# Redesigning a nanobody against Hymenobacter thioredoxin

The nanobody covered a patch of Hymenobacter thioredoxin where strands meet a short helix and neighbouring loops. Aliphatic side chains and a phenylalanine lined this surface, with an arginine, a histidine and a glutamine among them. Every structure and binding outcome here came from computation, and none from measurement.

Target sequence: MTFVSQLSPPPHTTDTAVLLVLLPITTNDSRQQHRIRVALEQLQQQLSPAIRVLKIDEATHPAVVHSFHAQQLPACVLVRQGVELWRQQGLPDAENEVALLLSKLTYNDPTCTVS

Starting nanobody (VHH): QVQLQESGGGLVQAGGSLRLSCVASGRISDSAINVWFRQAPGKERKFVAAIIEEYVIYAESVKGRFTISRDNAKNTVHLQMNSLKPEDTAVYYCHSSESDTPTEYWGKGTQVTVSS

Predicted structure:
């Protein structure tokens, strides 16, 4: 394979949800940034393939982060097919929130319909 | 290395429509954050719209008139601009960044001029 295949499924068959993790402008504490990255990678492993975890830094995308109107940062927003399914303040806790996040998909999950 | 190329700008009458396209010359990650900005003469660059996966965000001034979309098969981001106003006159810039690295890319900009 001499090229990277980056094919997404067709739009009305794509059902991957995205957990947007909104991070505030903070002092550049590299240890804290590293701990957050490791925690999100661990969460990603537990949520795959149903939910893709994406972090968005206010430092690089302030207008995007502010458009969510979160009361405090950090915050998480779960979206699927352009629709917000759920949100919370604070970082996600991998041990306690994996089952919760996956449960939000079953309300809107096509597999809950006639097969 | 990704290069972004905008097209679709031009002169249009108020109330008209334009469709901007931003084509990437290399692969754009599915996790990329794609943004349209605009800059009127003598003004700071302002956010217009963003798309992250299928989630879209609009500046208040363009909600209901503009639609951002992404065609992953063509590595293209579009901005459909309807009900254009003279206040929409600006150079429109395409921007793409990765959520997990400091890498970002900018297009050269395309001029949109809305006559009254």
């Amino acid at each position: 394979m001499t090229f990277v295949s980056q094919l997404s499924p067709p739009p009305h068959t794509t059902d991957t949800a995205v957990l947007l993790v909104l991070l505030p402008i903070t002092t550049n504490d590299s240890r804290q940034q590293h701990r957050i990255r490791v925690a999100l990678e661990q969460l990603q492993q537990q949520l795959s393939p149903a939910i893709r975890v994406l972090k968005i830094d206010e430092a690089t995308h302030p207008a995007v982060v502010h458009s969510f109107h979160a009361q405090q940062l950090p915050a998480c927003v779960l979206v699927r097919q352009g629709v917000e399914l759920w949100r919370q303040q604070g970082l996600p806790d991998a041990e306690n929130e994996v089952a919760l996040l996956l449960s939000k998909l079953t309300y809107n999950d096509p597999t809950c319909t006639v097969s | 290395q990704v290069q972004l190329q905008e097209s679709g700008g031009g002169l249009v009458q108020a109330g008209g429509s334009l469709r901007l396209s931003c084509v990437a010359s290399g692969r754009i990650s599915d996790s990329a954050i794609n943004v349209w900005f605009r800059q009127a003469p003598g003004k700071e660059r302002k956010f217009v719209a963003a798309i992250i996966e299928e989630y879209v965000i609009y500046a208040e001034s363009v909600k209901g008139r503009f639609t951002i979309s992404r065609d992953n098969a063509k590595n293209t981001v579009h901005l459909q601009m309807n009900s254009l106003k003279p206040e929409d006159t600006a150079v429109y810039y395409c921007h793409s960044s990765e959520s997990d690295t400091p890498t970002e890319y900018w297009g050269k900009g395309t001029q949109v001029t809305v006559s009254s």

Numbering runs sequentially along each chain, without an antibody scheme. In the starting model, the binder's CDR1 placed Ser31 against target Leu54, and Ile33 against target Ile56 and His61. In CDR2, Glu53 met target Val18 and formed a salt bridge with Arg52, while Glu54 touched target Gln81. Binder Tyr55 lay across target Leu20, Phe68, Val79 and Gly82, and binder Ile57 also met Phe68. Framework Phe47 covered target Ala63, and CDR3 Ser97 hydrogen-bonded to target His61.

A script chose the binder replacements. Each design was built on and compared with the current lead, initially this starting nanobody.

## p.His95Phe and p.Ser99Ala

These CDR3 replacements left predicted binding about the same and were not kept. Binder His95 had grazed target His61, whereas Phe95 rested against Ala63 and Val64 in a different pose. Binder position 99 traded faint contact with target Leu54 and Lys55 for faint contact with His61. The new hydrophobic packing brought no apparent net benefit.

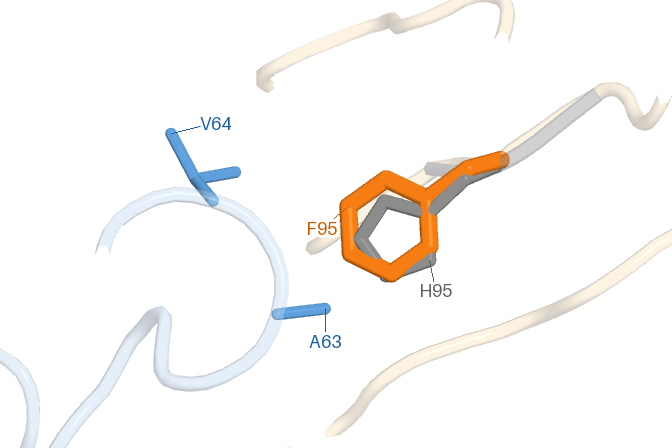
p.His95Phe near target Ala63 and Val64, with the old binder laid onto the new pose (old side chain gray, new orange, target residues blue). Here and below, any dashes link polar atoms that lie close in one sampled model; some don't hold up in repeat predictions, and the text doesn't count them.

## p.Ile33Leu and p.Tyr55His

The design carrying p.Ile33Leu and p.Tyr55His was predicted to bind worse and was dropped. It could not be placed reliably on the target. Binder Tyr55 had covered the nonpolar patch around target Phe68 and Val79, which a more polar histidine may suit poorly. Leucine also branches differently from binder Ile33, which had fitted against target Ile56 and His61, so either replacement could have been responsible.

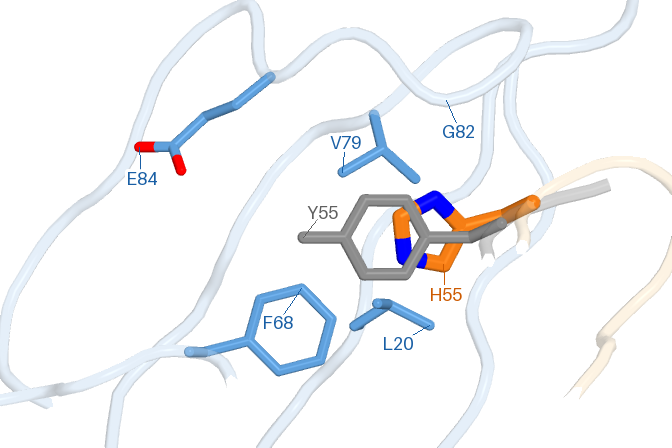
p.Tyr55His with target Leu20, Phe68, Val79, Gly82 and Glu84.

## p.Ile52Thr, p.Tyr55Asp, p.Ile57Thr and p.His95Tyr

Together, these replacements were expected to hurt, and the lead stood. No dependable pose emerged. Binder Ile52 had brushed target Leu20, Leu54, Ile56 and Val64, Tyr55 and Ile57 had shared target Phe68, and His95 had only skimmed target His61. The CDR2 replacements all reduced hydrophobic surface, and burying Asp55 would probably be costly, although no single cause was isolated.

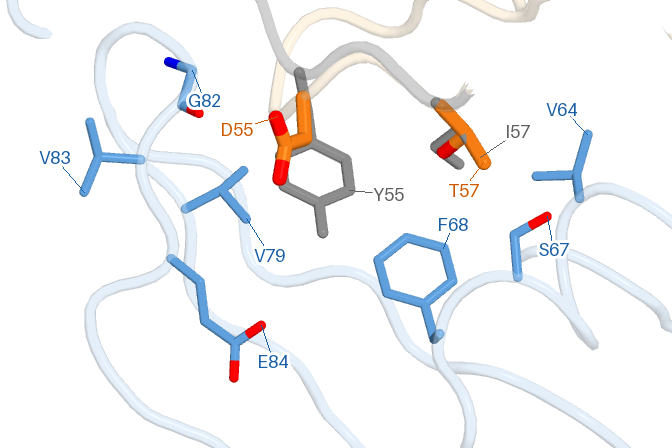
p.Tyr55Asp and p.Ile57Thr laid onto the earlier pose, near target Val64, Ser67, Phe68 and Val79.

## p.Ile33Ala and p.Ile57Phe

Predicted binding was worse with p.Ile33Ala and p.Ile57Phe, so neither was retained. The binder's placement became uncertain. Alanine removed most of the side chain that had reached target Ile56 and His61, while a rigid ring at binder position 57 may have crowded target Phe68, which isoleucine had touched.

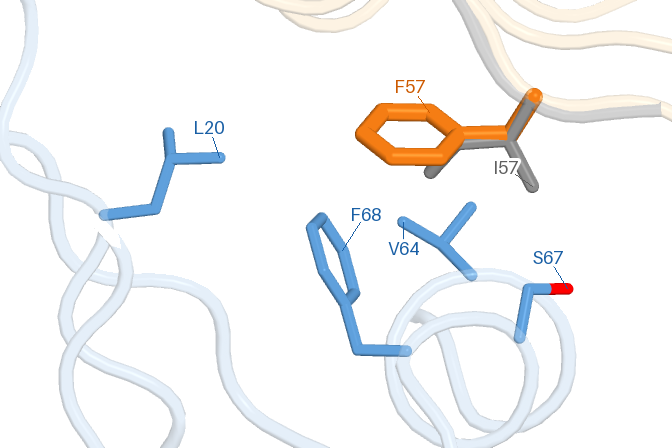
p.Ile57Phe laid onto the earlier pose, among target Leu20, Val64, Ser67 and Phe68.

## p.Arg27Asn and p.Ser99Thr

This pair made little difference to predicted binding and was set aside. Binder position 27, in CDR1, had no consistent target contact as arginine or asparagine. Binder Thr99 skimmed target Leu54 and Lys55 just as serine had. Both positions appeared peripheral in this pose.

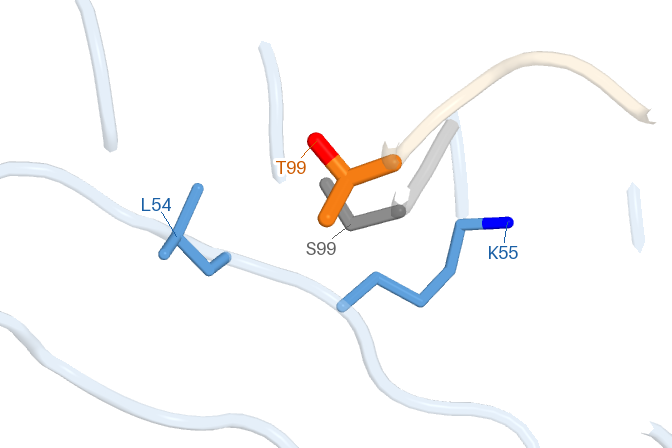
p.Ser99Thr beside target Leu54 and Lys55.

## p.Glu53Leu and p.Ile57Leu

With these CDR2 replacements, the design was predicted to bind better and became the current lead. Binder Leu53 kept the contact with target Val18 but gave up glutamate's salt bridge to Arg52. Binder Leu57 stayed against target Phe68.

The pose shifted, allowing binder Asp30 to pair with target Arg52 and binder Ser99 to hydrogen-bond to the backbone of target Lys55. The arginine thus had a new acidic partner. The gain may have come from this rearrangement as much as from either leucine.

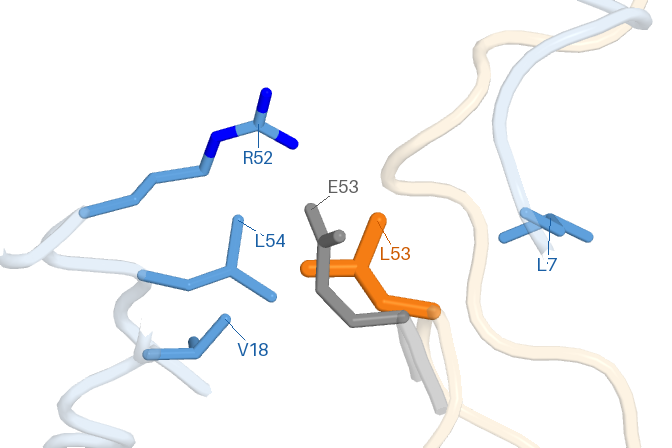
p.Glu53Leu with target Leu7, Val18, Arg52 and Leu54.

## p.Tyr55His and p.Glu98Trp

Combining p.Tyr55His with p.Glu98Trp was expected to hurt greatly, and the lead was unchanged. The model offered no trustworthy binding arrangement. Histidine again displaced the binder tyrosine from the patch around target Phe68 and Val79, strengthening the suspicion that it fitted poorly there. However, binder Glu98 had made a backbone hydrogen bond to target His61, which a bulky tryptophan might have disturbed by reshaping CDR3.

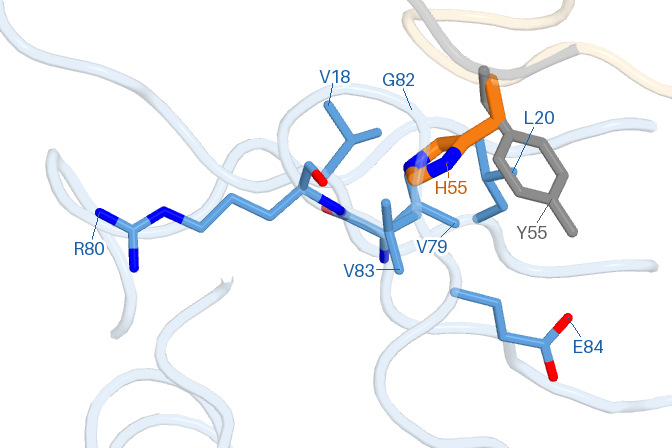
p.Tyr55His laid onto the earlier pose, near target Val18, Leu20, Val79 and Gly82.

## p.Ile52Arg and p.Leu53Phe

This design was predicted to bind far worse and was discarded. Its position on the target was unresolved. Binder Ile52 had sat lightly against target Leu20, Leu54, Ile56 and Val64, a greasy setting with little to offer a long, charged arginine. That mismatch was a plausible cause, though binder Leu53, against target Val18, was enlarged at the same time.

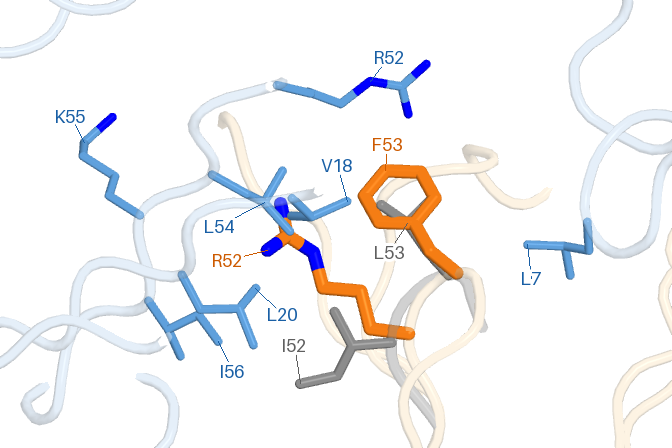
p.Ile52Arg and p.Leu53Phe laid onto the earlier pose, near target Val18, Leu20, Leu54 and Ile56.

## p.Ser29Ile and p.Ile33Val

These CDR1 replacements were expected neither to help nor to hurt, and were not carried forward. Binder position 29 made no lasting contact before or after. In a shifted pose, binder Val33 still met target His61 but lost isoleucine's contact with Ile56. Valine shares isoleucine's branching close to the backbone, which may explain why it was tolerated.

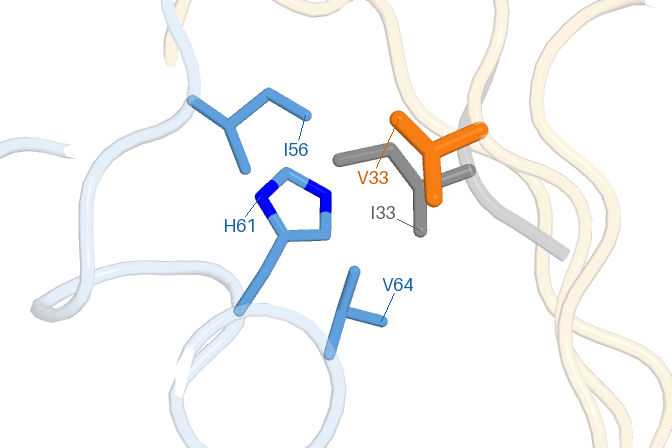
p.Ile33Val with target Ile56, His61 and Val64.

## p.Ser31Asp and p.Glu104Gln

The pairing of p.Ser31Asp and p.Glu104Gln was expected to help, and it took over as the current lead. Binder Ser31 had by then only brushed target Leu54. Asp31 lay against both Leu54 and Arg52, forming a salt bridge with the arginine. In CDR3, Gln104 grazed target Thr60, where glutamate had made no regular contact.

The pose moved, and binder Ser99 lost its hydrogen bond to target Lys55. The new charge pair was a plausible contributor to the gain, but it was not tested alone.

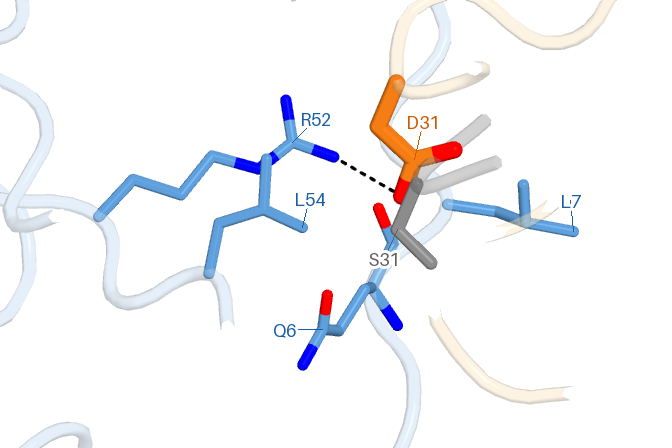
p.Ser31Asp with target Gln6, Leu7, Arg52 and Leu54.

## p.Tyr55Leu, p.Val56Ala, p.Leu57Asn and p.Ser99Ile

Predicted binding was better with these replacements, and all passed into the current lead. Binder Leu55 held target Phe68 and Val79 while relinquishing tyrosine's contacts with Leu20 and Gly82, so an aromatic ring was evidently dispensable. Binder Asn57 stayed against target Phe68 and added packing and a hydrogen bond with Ser67, a bond that leucine's side chain could not make.

Binder Ile99 lay against target Leu54 as serine had, and position 56 remained off the interface. Elsewhere, binder Ile33 and Ile52 settled against target Val64, and framework Phe37 against target Ala63. A closer fit along the helix may explain the gain, which could not be credited to any one replacement.

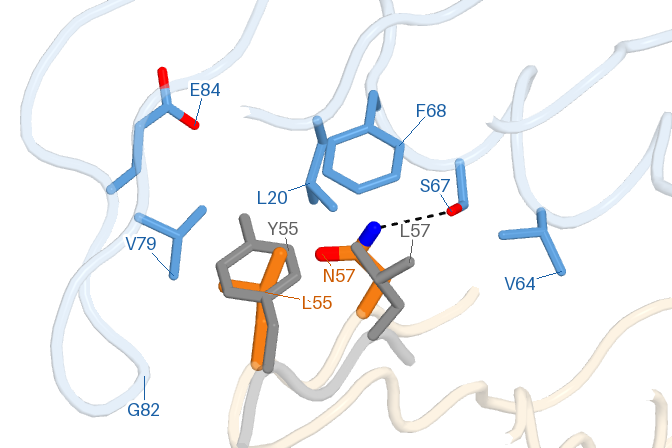
p.Tyr55Leu and p.Leu57Asn near target Val64, Ser67, Phe68 and Val79.

## p.Asp31Thr, p.Ile33His, p.Ile52Val and p.Asn57Tyr

This combination was predicted to bind much worse and was not adopted. No convincing complex was modelled. Thr31 removed the charge that had paired with target Arg52, and His33 brought a polar ring to a position that had touched target Ile56, His61 and Val64. Val52 shortened a side chain resting on target Val64 and Phe68, while Tyr57 put bulk where asparagine had bonded to target Ser67. Their separate effects remained unknown.

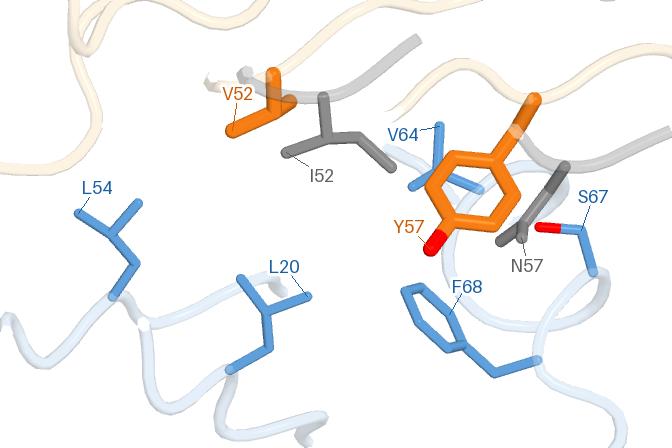
p.Asn57Tyr and p.Ile52Val with target Leu20, Leu54, Val64, Ser67 and Phe68.

## p.Glu54Leu and p.Ser97His

Binding was predicted to stay roughly level with this pair, so the lead remained. Binder Leu54 touched target Gln81 as glutamate had, suggesting that the charge was unnecessary. Binder His97 preserved the hydrogen bond to target His61 and also nestled against it. Binder Ala50 gained contact with target Val64, but Ile52 lost it and Phe37 left target Ala63, perhaps cancelling any benefit.

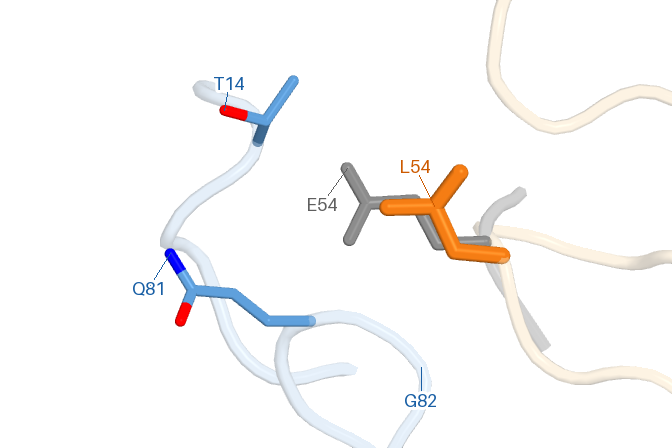
p.Glu54Leu with target Thr14, Gln81 and Gly82.

## p.Asp31Leu and p.Leu53Asn

No appreciable change in binding was predicted for p.Asp31Leu with p.Leu53Asn, and neither was kept. Binder Leu31 lost the salt bridge but leaned on target Arg52 and Leu54. Binder Asn53 only grazed target Val18, while Ile52 gained contact with target Leu20. The salt bridge therefore appeared replaceable, possibly because nonpolar packing compensated.

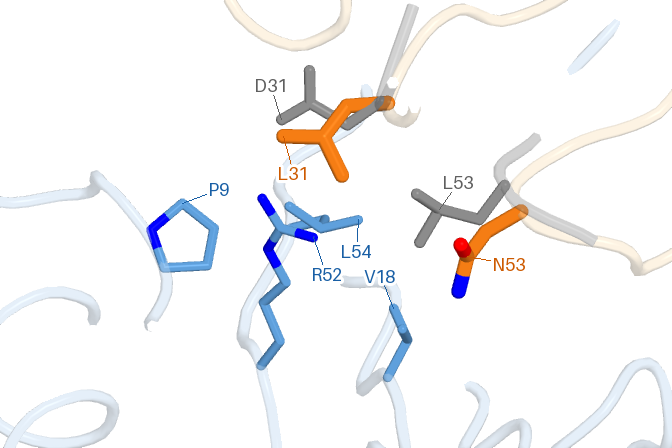
p.Asp31Leu and p.Leu53Asn with target Pro9, Val18, Arg52 and Leu54.

## p.Ile52Leu, p.Leu55Gly, p.Asn57Asp and p.Ser97Arg

These replacements were expected to hurt severely and were left behind. The binder found no reliable pose. Gly55 removed the side chain covering target Phe68 and Val79, Leu52 altered the shape presented to target Val64 and Phe68, and Asp57 brought charge to the contact with target Ser67 and Phe68. Arg97 replaced the small hydrogen-bonding partner of target His61. Any of these could have contributed.

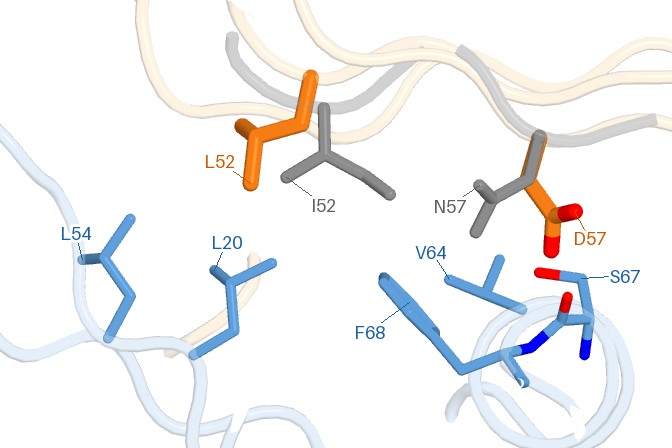
p.Asn57Asp and p.Ile52Leu laid onto the earlier pose, near target Val64, Ser67 and Phe68.

## p.Leu53Phe and p.Glu98Asp

This design was predicted to bind about as well as the current lead and did not replace it. Binder Phe53 rested on target Val18 like leucine, and Asp98 skimmed target His61 like glutamate. Binder Ile52 picked up contact with target Leu20. Tolerance of Phe53 here pointed to p.Ile52Arg as the likelier problem in their earlier pairing, although the lead had since changed.

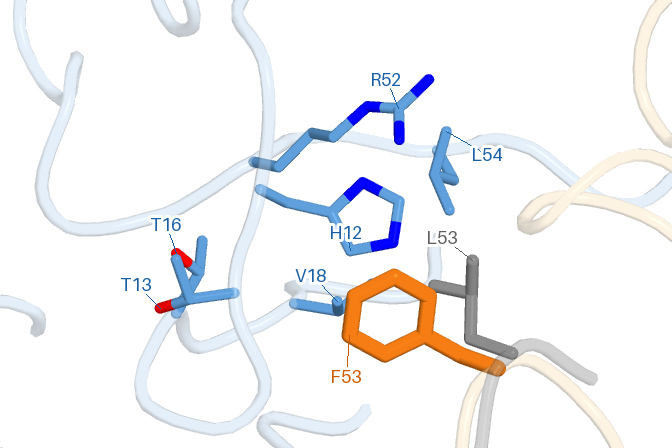
p.Leu53Phe near target Thr16, Val18, Arg52 and Leu54.

## The final design

The best design overall carried p.Ser31Asp, p.Glu53Leu, p.Tyr55Leu, p.Val56Ala, p.Ile57Asn (by way of leucine), p.Ser99Ile and p.Glu104Gln. It was predicted to bind far better than the starting nanobody, with moderate confidence in the modelled interface.

Final sequence: QVQLQESGGGLVQAGGSLRLSCVASGRISDDAINVWFRQAPGKERKFVAAIILELANYAESVKGRFTISRDNAKNTVHLQMNSLKPEDTAVYYCHSSEIDTPTQYWGKGTQVTVSS

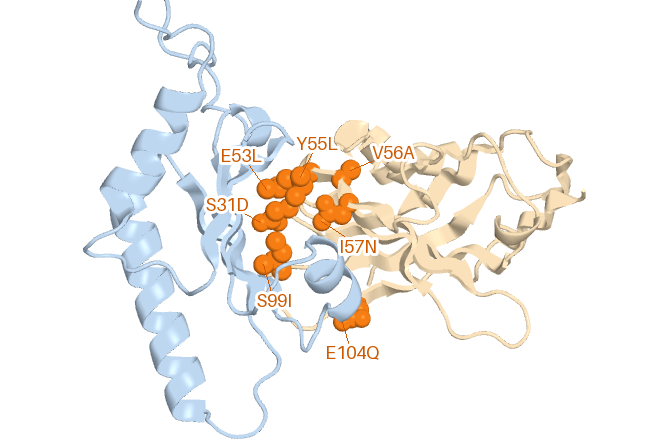
The whole final complex, with the target pale blue, the binder pale orange and side chains that differ from the start as orange spheres.

## What this target wants from a binder

The predictions favored hydrophobic cover over target Val64, Phe68 and Val79, supplied by binder Ile33, Ile52 and Leu55, with framework Phe37 and Phe47 against target Ala63. Position 33 accepted isoleucine or valine, and position 55 leucine or tyrosine. Every design that replaced Ile52 fared worse, though always with other replacements present.

Beside this core, the models favored Asn57 bonding to target Ser67, and serine or histidine at binder position 97 bonding to target His61. Target Arg52 was served by an aspartate or a packing leucine at binder position 31. Binder positions 53, 54 and 99, near target Val18, Gln81 and Leu54 respectively, were more permissive.

Judging from combined replacements, the predictions argued against histidine, aspartate or glycine at binder position 55, and against leucine, alanine or histidine at 33. They also disfavored aromatic rings, threonine or aspartate at 57, and a charged side chain among the nonpolar target residues around binder position 52.